The target was the sporulation protein SsgA from Amycolatopsis, or possibly one domain of it. Its site was a surface of beta strands and adjoining loops, mixing aromatic side chains with charged, mostly acidic ones.

Target sequence: MSEYVLPPSGPGGGAGYSTCSHPMDFAVLCVVNGRAEVRGHFSYDSRDPYTVRAFFAQGEDDFVEWVFGRDLLADGLLRPAGHGDIRIRPSSDDHALIVIELTSPFGTAVLAAPRQALEEFLACAAEIVPFGEEHRLLDWDSELERLLAGER

Starting nanobody (VHH) sequence: QVQLVESGGGLVQAGGSLRLSCAVSGRSFHISVAGWFRQAPGKEREFVATIAWDVDIILYADSVKGRFTISRDTAKNMVFLQMNSLKIEDTALYYCAVREASGGRRLRSLSAYDYWGQGTQVTVSS

Backbone model:
Amino acid sequence: MSEYVLPPSGPGGGAGYSTCSHPMDFAVLCVVNGRAEVRGHFSYDSRDPYTVRAFFAQGEDDFVEWVFGRDLLADGLLRPAGHGDIRIRPSSDDHALIVIELTSPFGTAVLAAPRQALEEFLACAAEIVPFGEEHRLLDWDSELERLLAGER
Amino acid sequence: QVQLVESGGGLVQAGGSLRLSCAVSGRSFHISVAGWFRQAPGKEREFVATIAWDVDIILYADSVKGRFTISRDTAKNMVFLQMNSLKIEDTALYYCAVREASGGRRLRSLSAYDYWGQGTQVTVSS
């Protein structure tokens, strides 16, 4: 059964963490000379409760990792979200698709992801850390000690 | 402050094996991806292998596929490189590297990695 208890008992990455990951296939929407489909993965780690990690295949033998807000992804499933390097919105052409727009110094990629897969991923993440409750995983005593020490 | 310490290098005969280890320590550091790179004398540092921490992504340079195996122990924050069927051209200084987070970088690229070890020497003799 699920191991939903998340308190890390110590620093350094012990067995007190919980993660979700979900593979996905993306369609490339603004392809001039490329492949129409990209493999990827989404990952959530309770140690970084506000963020998700996305990995997108680059060619045959590489991946690119992006990190962005879990709330940004969740909001993007409902309405256009984001205003920087990452923009996420429902597809106007196909309700089953979510558009993910990624901007870097080298250009912009526009990908379509299956809504259902993103919903399954976010549901898994929310079972680990419910939306709005991310603050409960912050180590306030450790953060306060760092701030009071003034040596950081 | 994040420290990476490689170990397991040494002198080995061609056809032999070595296992490299990399221990990652420091404050709360969350490894996203870890990798091994190498630099032979007079050459540029080159990609060897990389492994994602939480998803099923493992990449190898063509020159080591089938001979090298990268692995990790997430509980101990350790990365390993099992090197079998070693060749003279595998002689190099081997570096461990880890990625915490950054946008838009290829995992084979040196620029994707935020922290590096000092390296461990592997010398393959005839």

Numbering is sequential along each chain, with no antibody scheme applied. All structures and binding effects came from computation, not measurement. Each variant was built on the current lead, initially the starting nanobody, and compared with it.

Variant 1 combined H30Q in CDR1 with D54S and D56N in CDR2, and its predicted affinity stood below that of the current lead. The binder's His30 had rested against target Arg47 and Asp48, hydrogen bonding to the latter, while its Asp56 only grazed target His41. Binder Asp54 lay near the like-charged target Asp45, but removing that charge was not enough in this combination. The variant could not be placed reliably, so its new contacts were unknown.

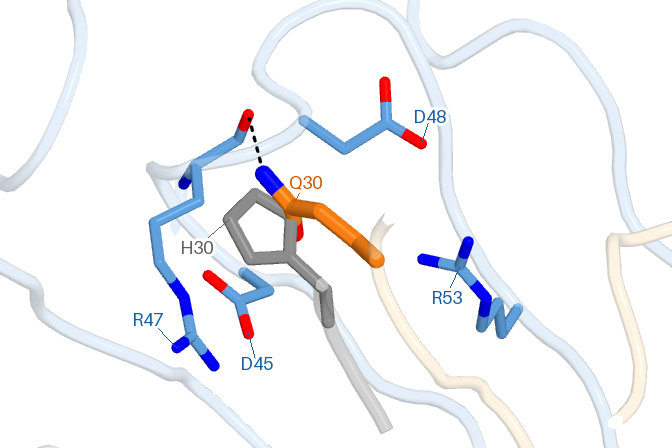
H30Q near target Arg47 and Asp48, with the old side chain in gray, the new one in orange and target residues in blue. Here and below, any dashes link polar atoms that lie close in one sampled model; the text goes by what most predictions agree on, which may be fewer bonds.

Variant 2, D54Y with A101L in CDR3, was predicted to be strongly detrimental to binding. Tyrosine removed the acid facing target Asp45, and leucine enlarged an alanine that had just brushed target Glu65 and Val67. Crowding was possible at either position, though no dependable pose emerged to show it.

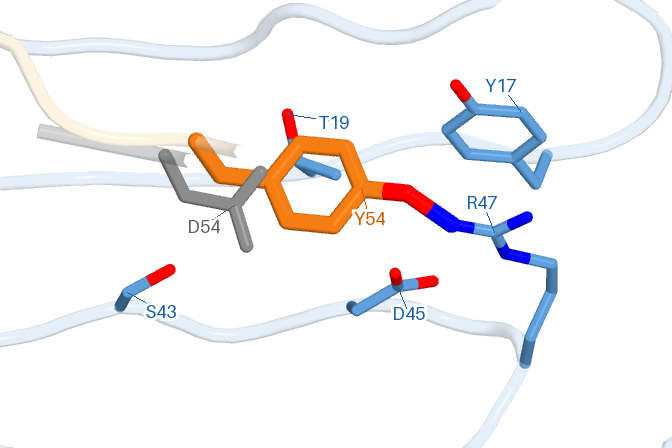
D54Y beside target Thr19, Ser43 and Asp45.

With S32I in CDR1 and R105V in CDR3, variant 3 was expected to bind worse. The binder's Ser32 had lain against target Arg53 and hydrogen bonded to Glu65, which an isoleucine side chain cannot do. Its Arg105 had only skimmed target Phe63, Val64, Glu65 and Phe106. The lost hydroxyl was a plausible cause, but the binding geometry was uncertain.

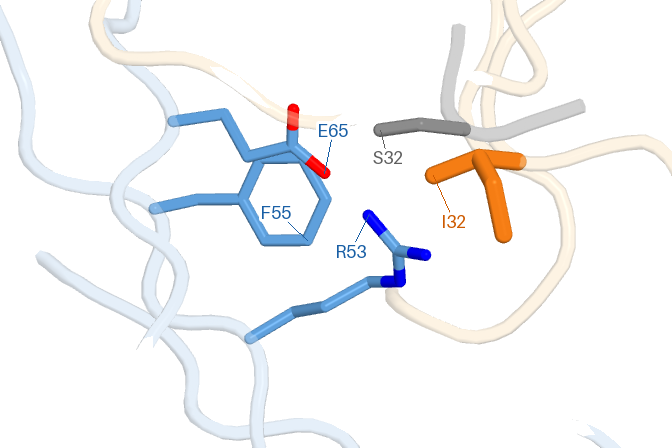
S32I among target Arg53, Phe55 and Glu65.

For variant 4, L59Y in CDR2 with R99Y and R105E in CDR3, the prediction was highly unfavorable. The binder's Leu59 had contacted target Asp61, Asp62 and Phe63, while its Arg99 formed a salt bridge and a hydrogen bond with target Glu65. No pose was trustworthy, but removing two positive charges and adding a negative one may have suited this acidic surface poorly.

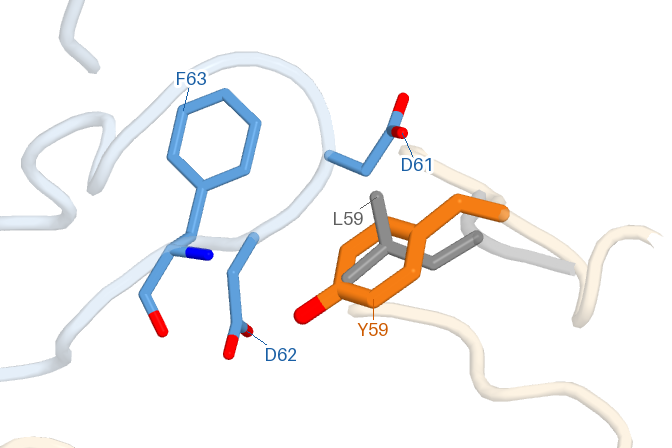
L59Y near target Asp61, Asp62 and Phe63, with the variant laid onto the earlier design's pose.

Variant 5, bearing I57M in CDR2 and R105W, was predicted to form a much looser complex. The binder's Ile57 had nestled against target His41, Phe55 and Phe63, an aromatic patch well suited to a compact hydrophobic side chain. Methionine is more flexible, and tryptophan added bulk where contact had been light. Without a settled pose, neither could be singled out.

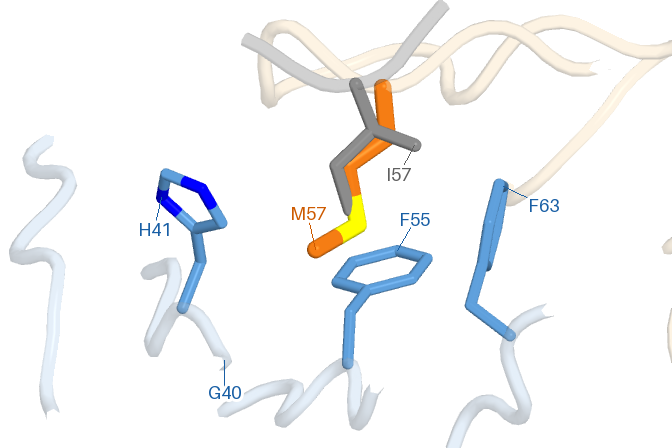
I57M against target His41, Phe55 and Phe63.

Variant 6, with I57T, R99K and the CDR3 edit G104A, was modelled as a probable impairment. Threonine offered the same aromatic patch less hydrophobic surface, and lysine kept the charge that had faced target Glu65. Alanine restricted a glycine lying loosely along target Val64, Glu65 and Trp66. The variant's own contacts remained unresolved.

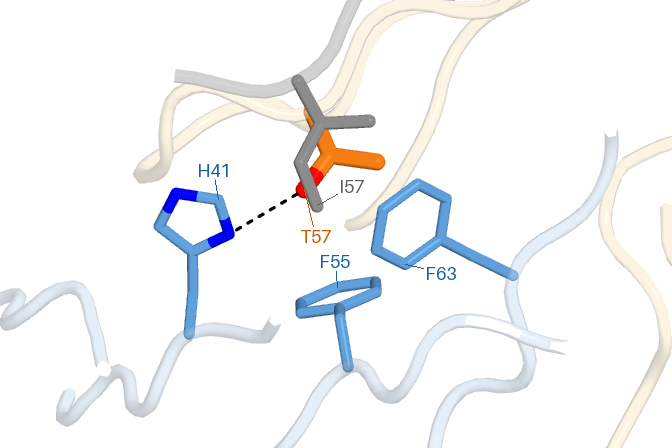
I57T facing target His41, Phe55 and Phe63.

After S102G, L107F and R108Y, all in CDR3, the predicted affinity of variant 7 stood far below the current lead's. The binder's Ser102 had no steady partner, but its Leu107 lay against target Phe55 and Phe63, with backbone hydrogen bonds to Asp62 and Phe63. Binder Arg108 contacted and hydrogen bonded to target Asp61 and Asp62. Two aromatic rings may have disturbed this close fit, although the complex could not be modelled with confidence.

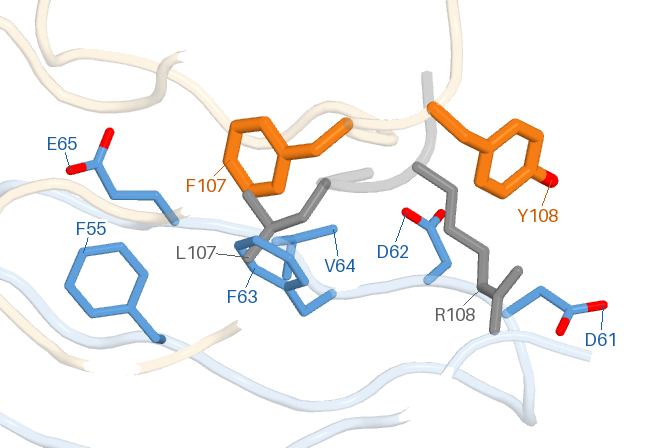
L107F and R108Y beside target Phe55, Asp61, Asp62 and Phe63.

Variant 8, V55L in CDR2 with R108H, was likely very detrimental to binding, according to the prediction. The binder's Val55 had fitted against target His41, Ser43 and Phe55, where leucine would need more room. Histidine, shorter than arginine and mostly uncharged, would complement target Asp61 and Asp62 less well. Both explanations remained conjecture, as no firm pose was found.

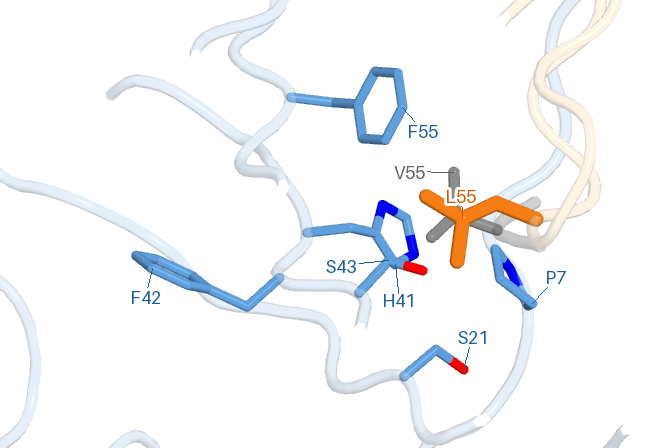
V55L next to target His41, Ser43 and Phe55.

Given L59K and the CDR3 edits G104E and R106K, variant 9 was expected to bind less well. Lysine replaced the leucine touching target Phe63, and glutamate brought a like charge toward target Glu65. The binder's Arg106 had leaned on target Gln58 and formed a salt bridge with target Asp62. Whether lysine preserved that bridge was unclear, since the placement was unreliable.

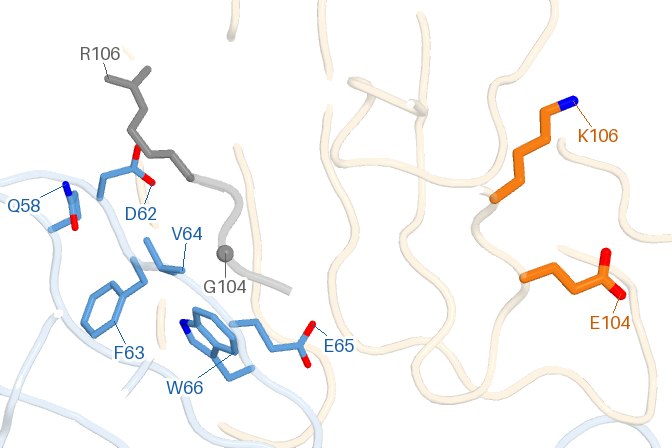
G104E and R106K near target Gln58, Asp62, Glu65 and Trp66, with the variant laid onto the earlier design's pose.

The computed effect of S32V, R105V and L107W in variant 10 was strongly unfavorable. Valine at binder position 32 lacked the hydroxyl that had bonded to target Glu65, and valine at 105 removed a positive charge. Tryptophan may have been too large for leucine's place against target Phe55 and Phe63, but no convincing pose was available to check.

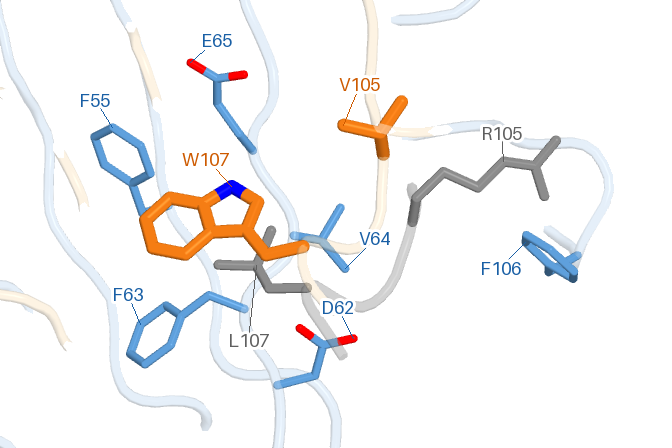
L107W and R105V near target Phe55, Phe63, Val64 and Glu65.

The complex of variant 11, carrying V33A in CDR1, V55D and R106K, was predicted to be far looser. Both binder valines had touched target Phe55. Alanine offered that ring less surface, while aspartate set a charge against it, which is usually costly. With the pose undetermined, their effects could not be separated from that of the lysine.

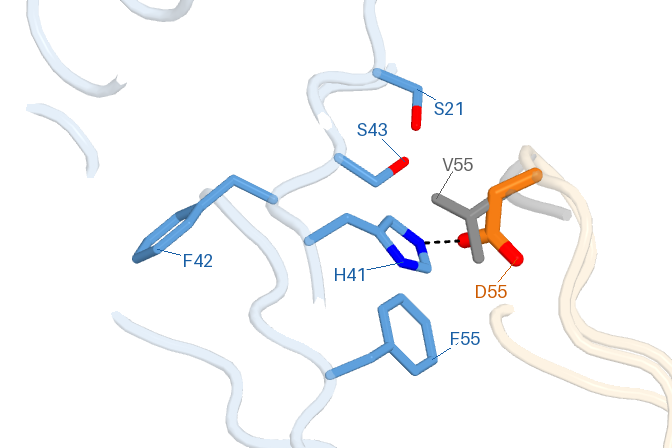
V55D beside target His41, Ser43 and Phe55.

In variant 12, D56E and R106K amounted to a large predicted impairment. Both edits conserved charge, and the binder's Asp56 had hardly met target His41. Arginine's broad guanidinium group may have engaged target Asp62 better than lysine could, but R106K never appeared alone. The old contacts did not explain so large a drop, and the new ones were uncertain.

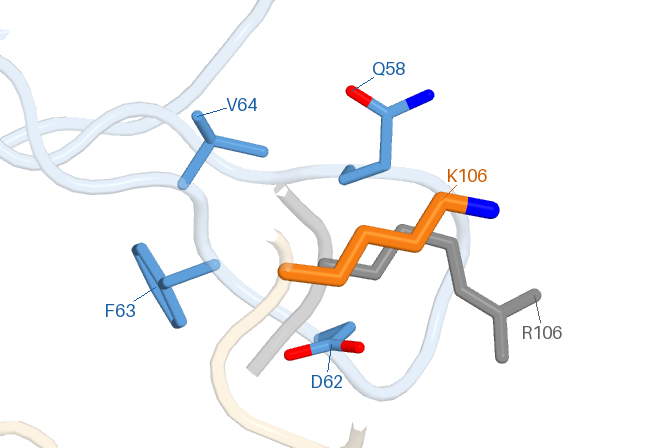
R106K near target Gln58, Asp62 and Val64.

With D54R, I57Y and R106V, the computed affinity of variant 13 fell well below that of the current lead. Arginine at binder position 54 could in principle have paired with target Asp45. However, tyrosine enlarged the residue facing the aromatic patch, and valine could not form the salt bridge to target Asp62. These changes may have outweighed any gain, though no clear pose resulted.

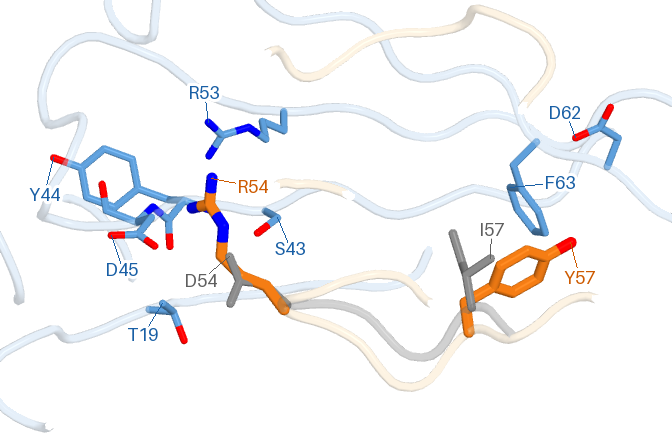
I57Y and D54R near target Asp45, Arg53 and Phe63, with the variant laid onto the earlier design's pose.

Variant 14, D56G with R108Y, was predicted to harm binding severely. Glycine loosened CDR2 at a position that made little contact, and tyrosine removed the positive charge beside target Asp61 and Asp62. Its pose was again doubtful. Every variant replacing binder Arg108 had fared much worse, suggesting that this arginine mattered, although each carried other edits.

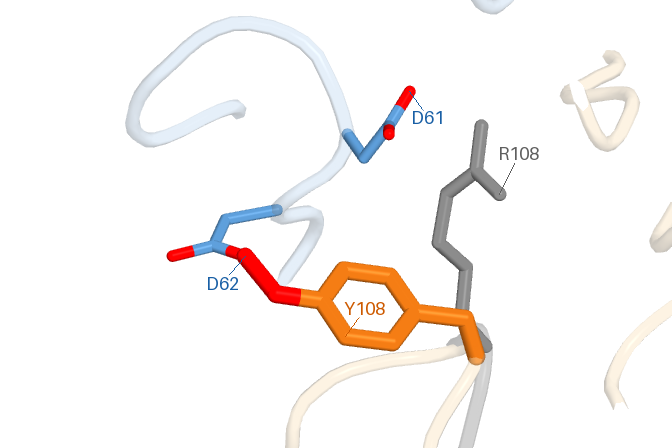
R108Y beside target Asp61 and Asp62.

With F29S in CDR1 and G104N, variant 15 was expected to bind far better, and it became the current lead. The binder's Phe29 had made no lasting contact, whereas Ser29 lightly touched target Arg47. Binder Asn104 packed against target Trp66, which glycine had only brushed. A neutral amide can lie against an aromatic ring without adding charge near target Glu65, perhaps explaining why this variant differed from those with alanine or glutamate there. Still, the credit belonged to the pair, and these modest contact changes explained the large gain only in part.

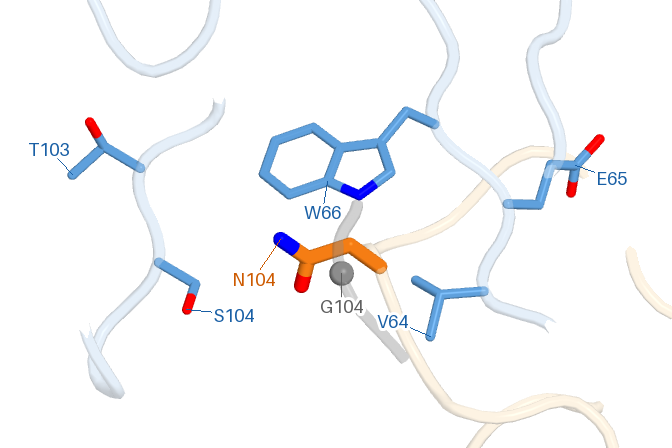
G104N alongside target Val64, Glu65 and Trp66.

For variant 16, H30G, A101S and N104G, the prediction was unfavorable, so the current lead was kept. The binder's Gly30 gained a backbone hydrogen bond to target Arg53 but gave up histidine's bond to Asp48. Its Ser101 made only glancing contact with target Glu65 and Val67, and restoring Gly104 lost the packing on target Trp66. The two lost contacts probably outweighed the new ones.

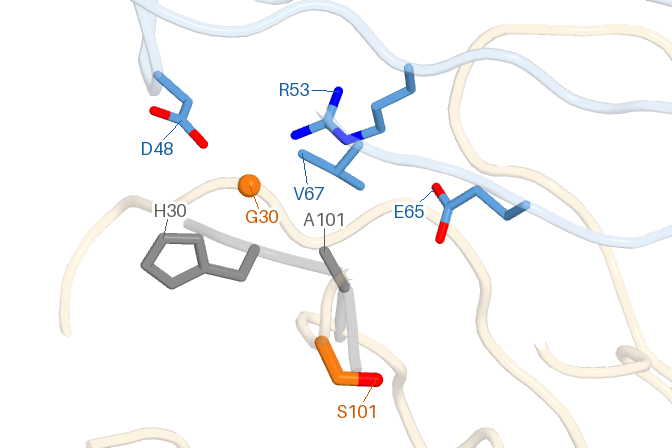
H30G and A101S near target Asp48, Arg53, Glu65 and Val67.

Variant 17, bearing H30R, R99M and the CDR3 edit G103N, was predicted to form a tighter complex and took over as the current lead. The binder's Arg30 made a salt bridge with target Asp48 in place of histidine's hydrogen bond. Its Asn103 rested on target Trp66 and hydrogen bonded to the Val67 backbone, where glycine had merely grazed Glu65. Binder Met99 scarcely touched target Glu65, so arginine's salt bridge there was dispensable in this combination.

Elsewhere, binder Ser29 settled against target Arg47, and the backbones of binder Ser29 and Ile31 bonded to target Arg53. Binder Ser32 lost its packing on that arginine, and framework Lys65 lost a salt bridge to target Asp61. The gains apparently exceeded the losses.

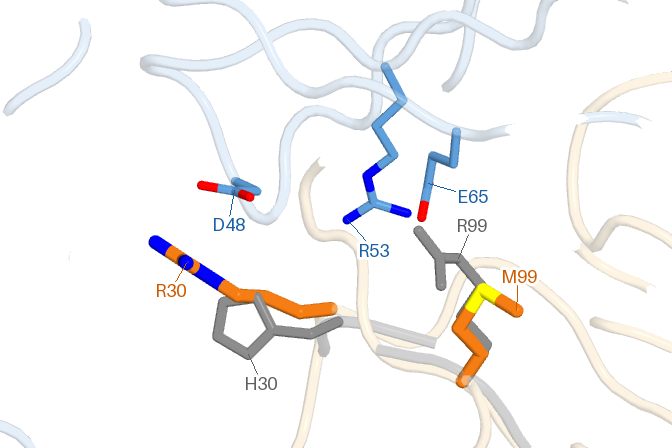
H30R and R99M near target Asp48, Arg53 and Glu65.

Variant 18, with I31V in CDR1, D54N and S102G, was modelled as a probable improvement and became the current lead. The binder's Val31 and Gly102 kept their predecessors' backbone hydrogen bonds, to target Arg53 and Glu65 respectively. Its Asn54 touched target Thr19 and hydrogen bonded to Asp45, replacing a likely repulsion with an attraction. This was the clearest contact change, though it was not tested alone. Asparagine preserves aspartate's shape, unlike the serine, tyrosine and arginine tried earlier in other combinations.

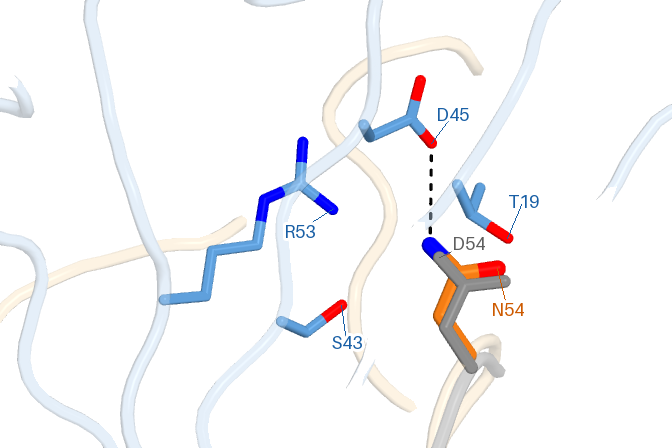
D54N beside target Thr19, Ser43 and Asp45.

Variant 18 was the best design overall, with a confidently modelled interface and far better predicted binding than the start. It carried F29S, H30R, I31V, D54N, R99M, S102G, G103N and G104N.

Final sequence: QVQLVESGGGLVQAGGSLRLSCAVSGRSSRVSVAGWFRQAPGKEREFVATIAWNVDIILYADSVKGRFTISRDTAKNMVFLQMNSLKIEDTALYYCAVMEAGNNRRLRSLSAYDYWGQGTQVTVSS

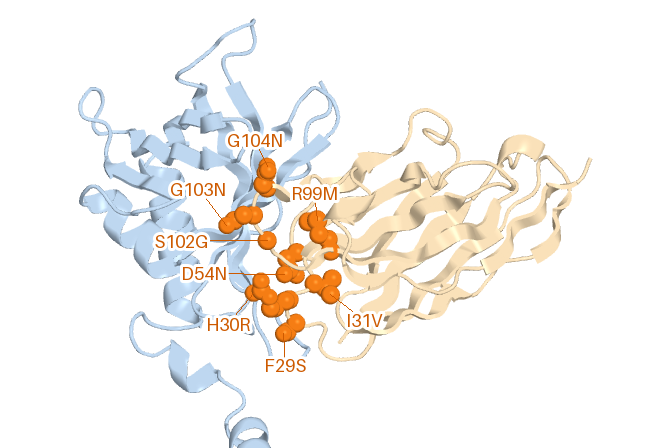
The whole final complex, with the target in pale blue, the binder in pale orange and side chains that differ from the start as orange spheres.

For this target, the predictions favored compact hydrophobic side chains against the aromatic patch of His41, Phe55 and Phe63, supplied by the binder's Val33, Val55, Ile57, Leu59 and Leu107. They favored arginines at binder positions 30, 106 and 108, paired with target Asp48, Asp62 and Asp61 respectively. Small polar residues suited the remaining contacts: binder Ser29 by target Arg47, Ser32 by Glu65, Asn54 by Asp45, and Asn103 and Asn104 on Trp66. Backbone hydrogen bonds also carried the interface, from CDR1 to target Arg53 and from CDR3 to target Asp62, Phe63 and Glu65.

The predictions disfavored variants that enlarged, shrank or charged the binder's hydrophobic contacts, placed acids near the target's acids, or replaced binder Ser32, Arg105, Arg106 or Arg108. Because edits always came in groups, these preferences were inferences from combinations, and none was confirmed by experiment.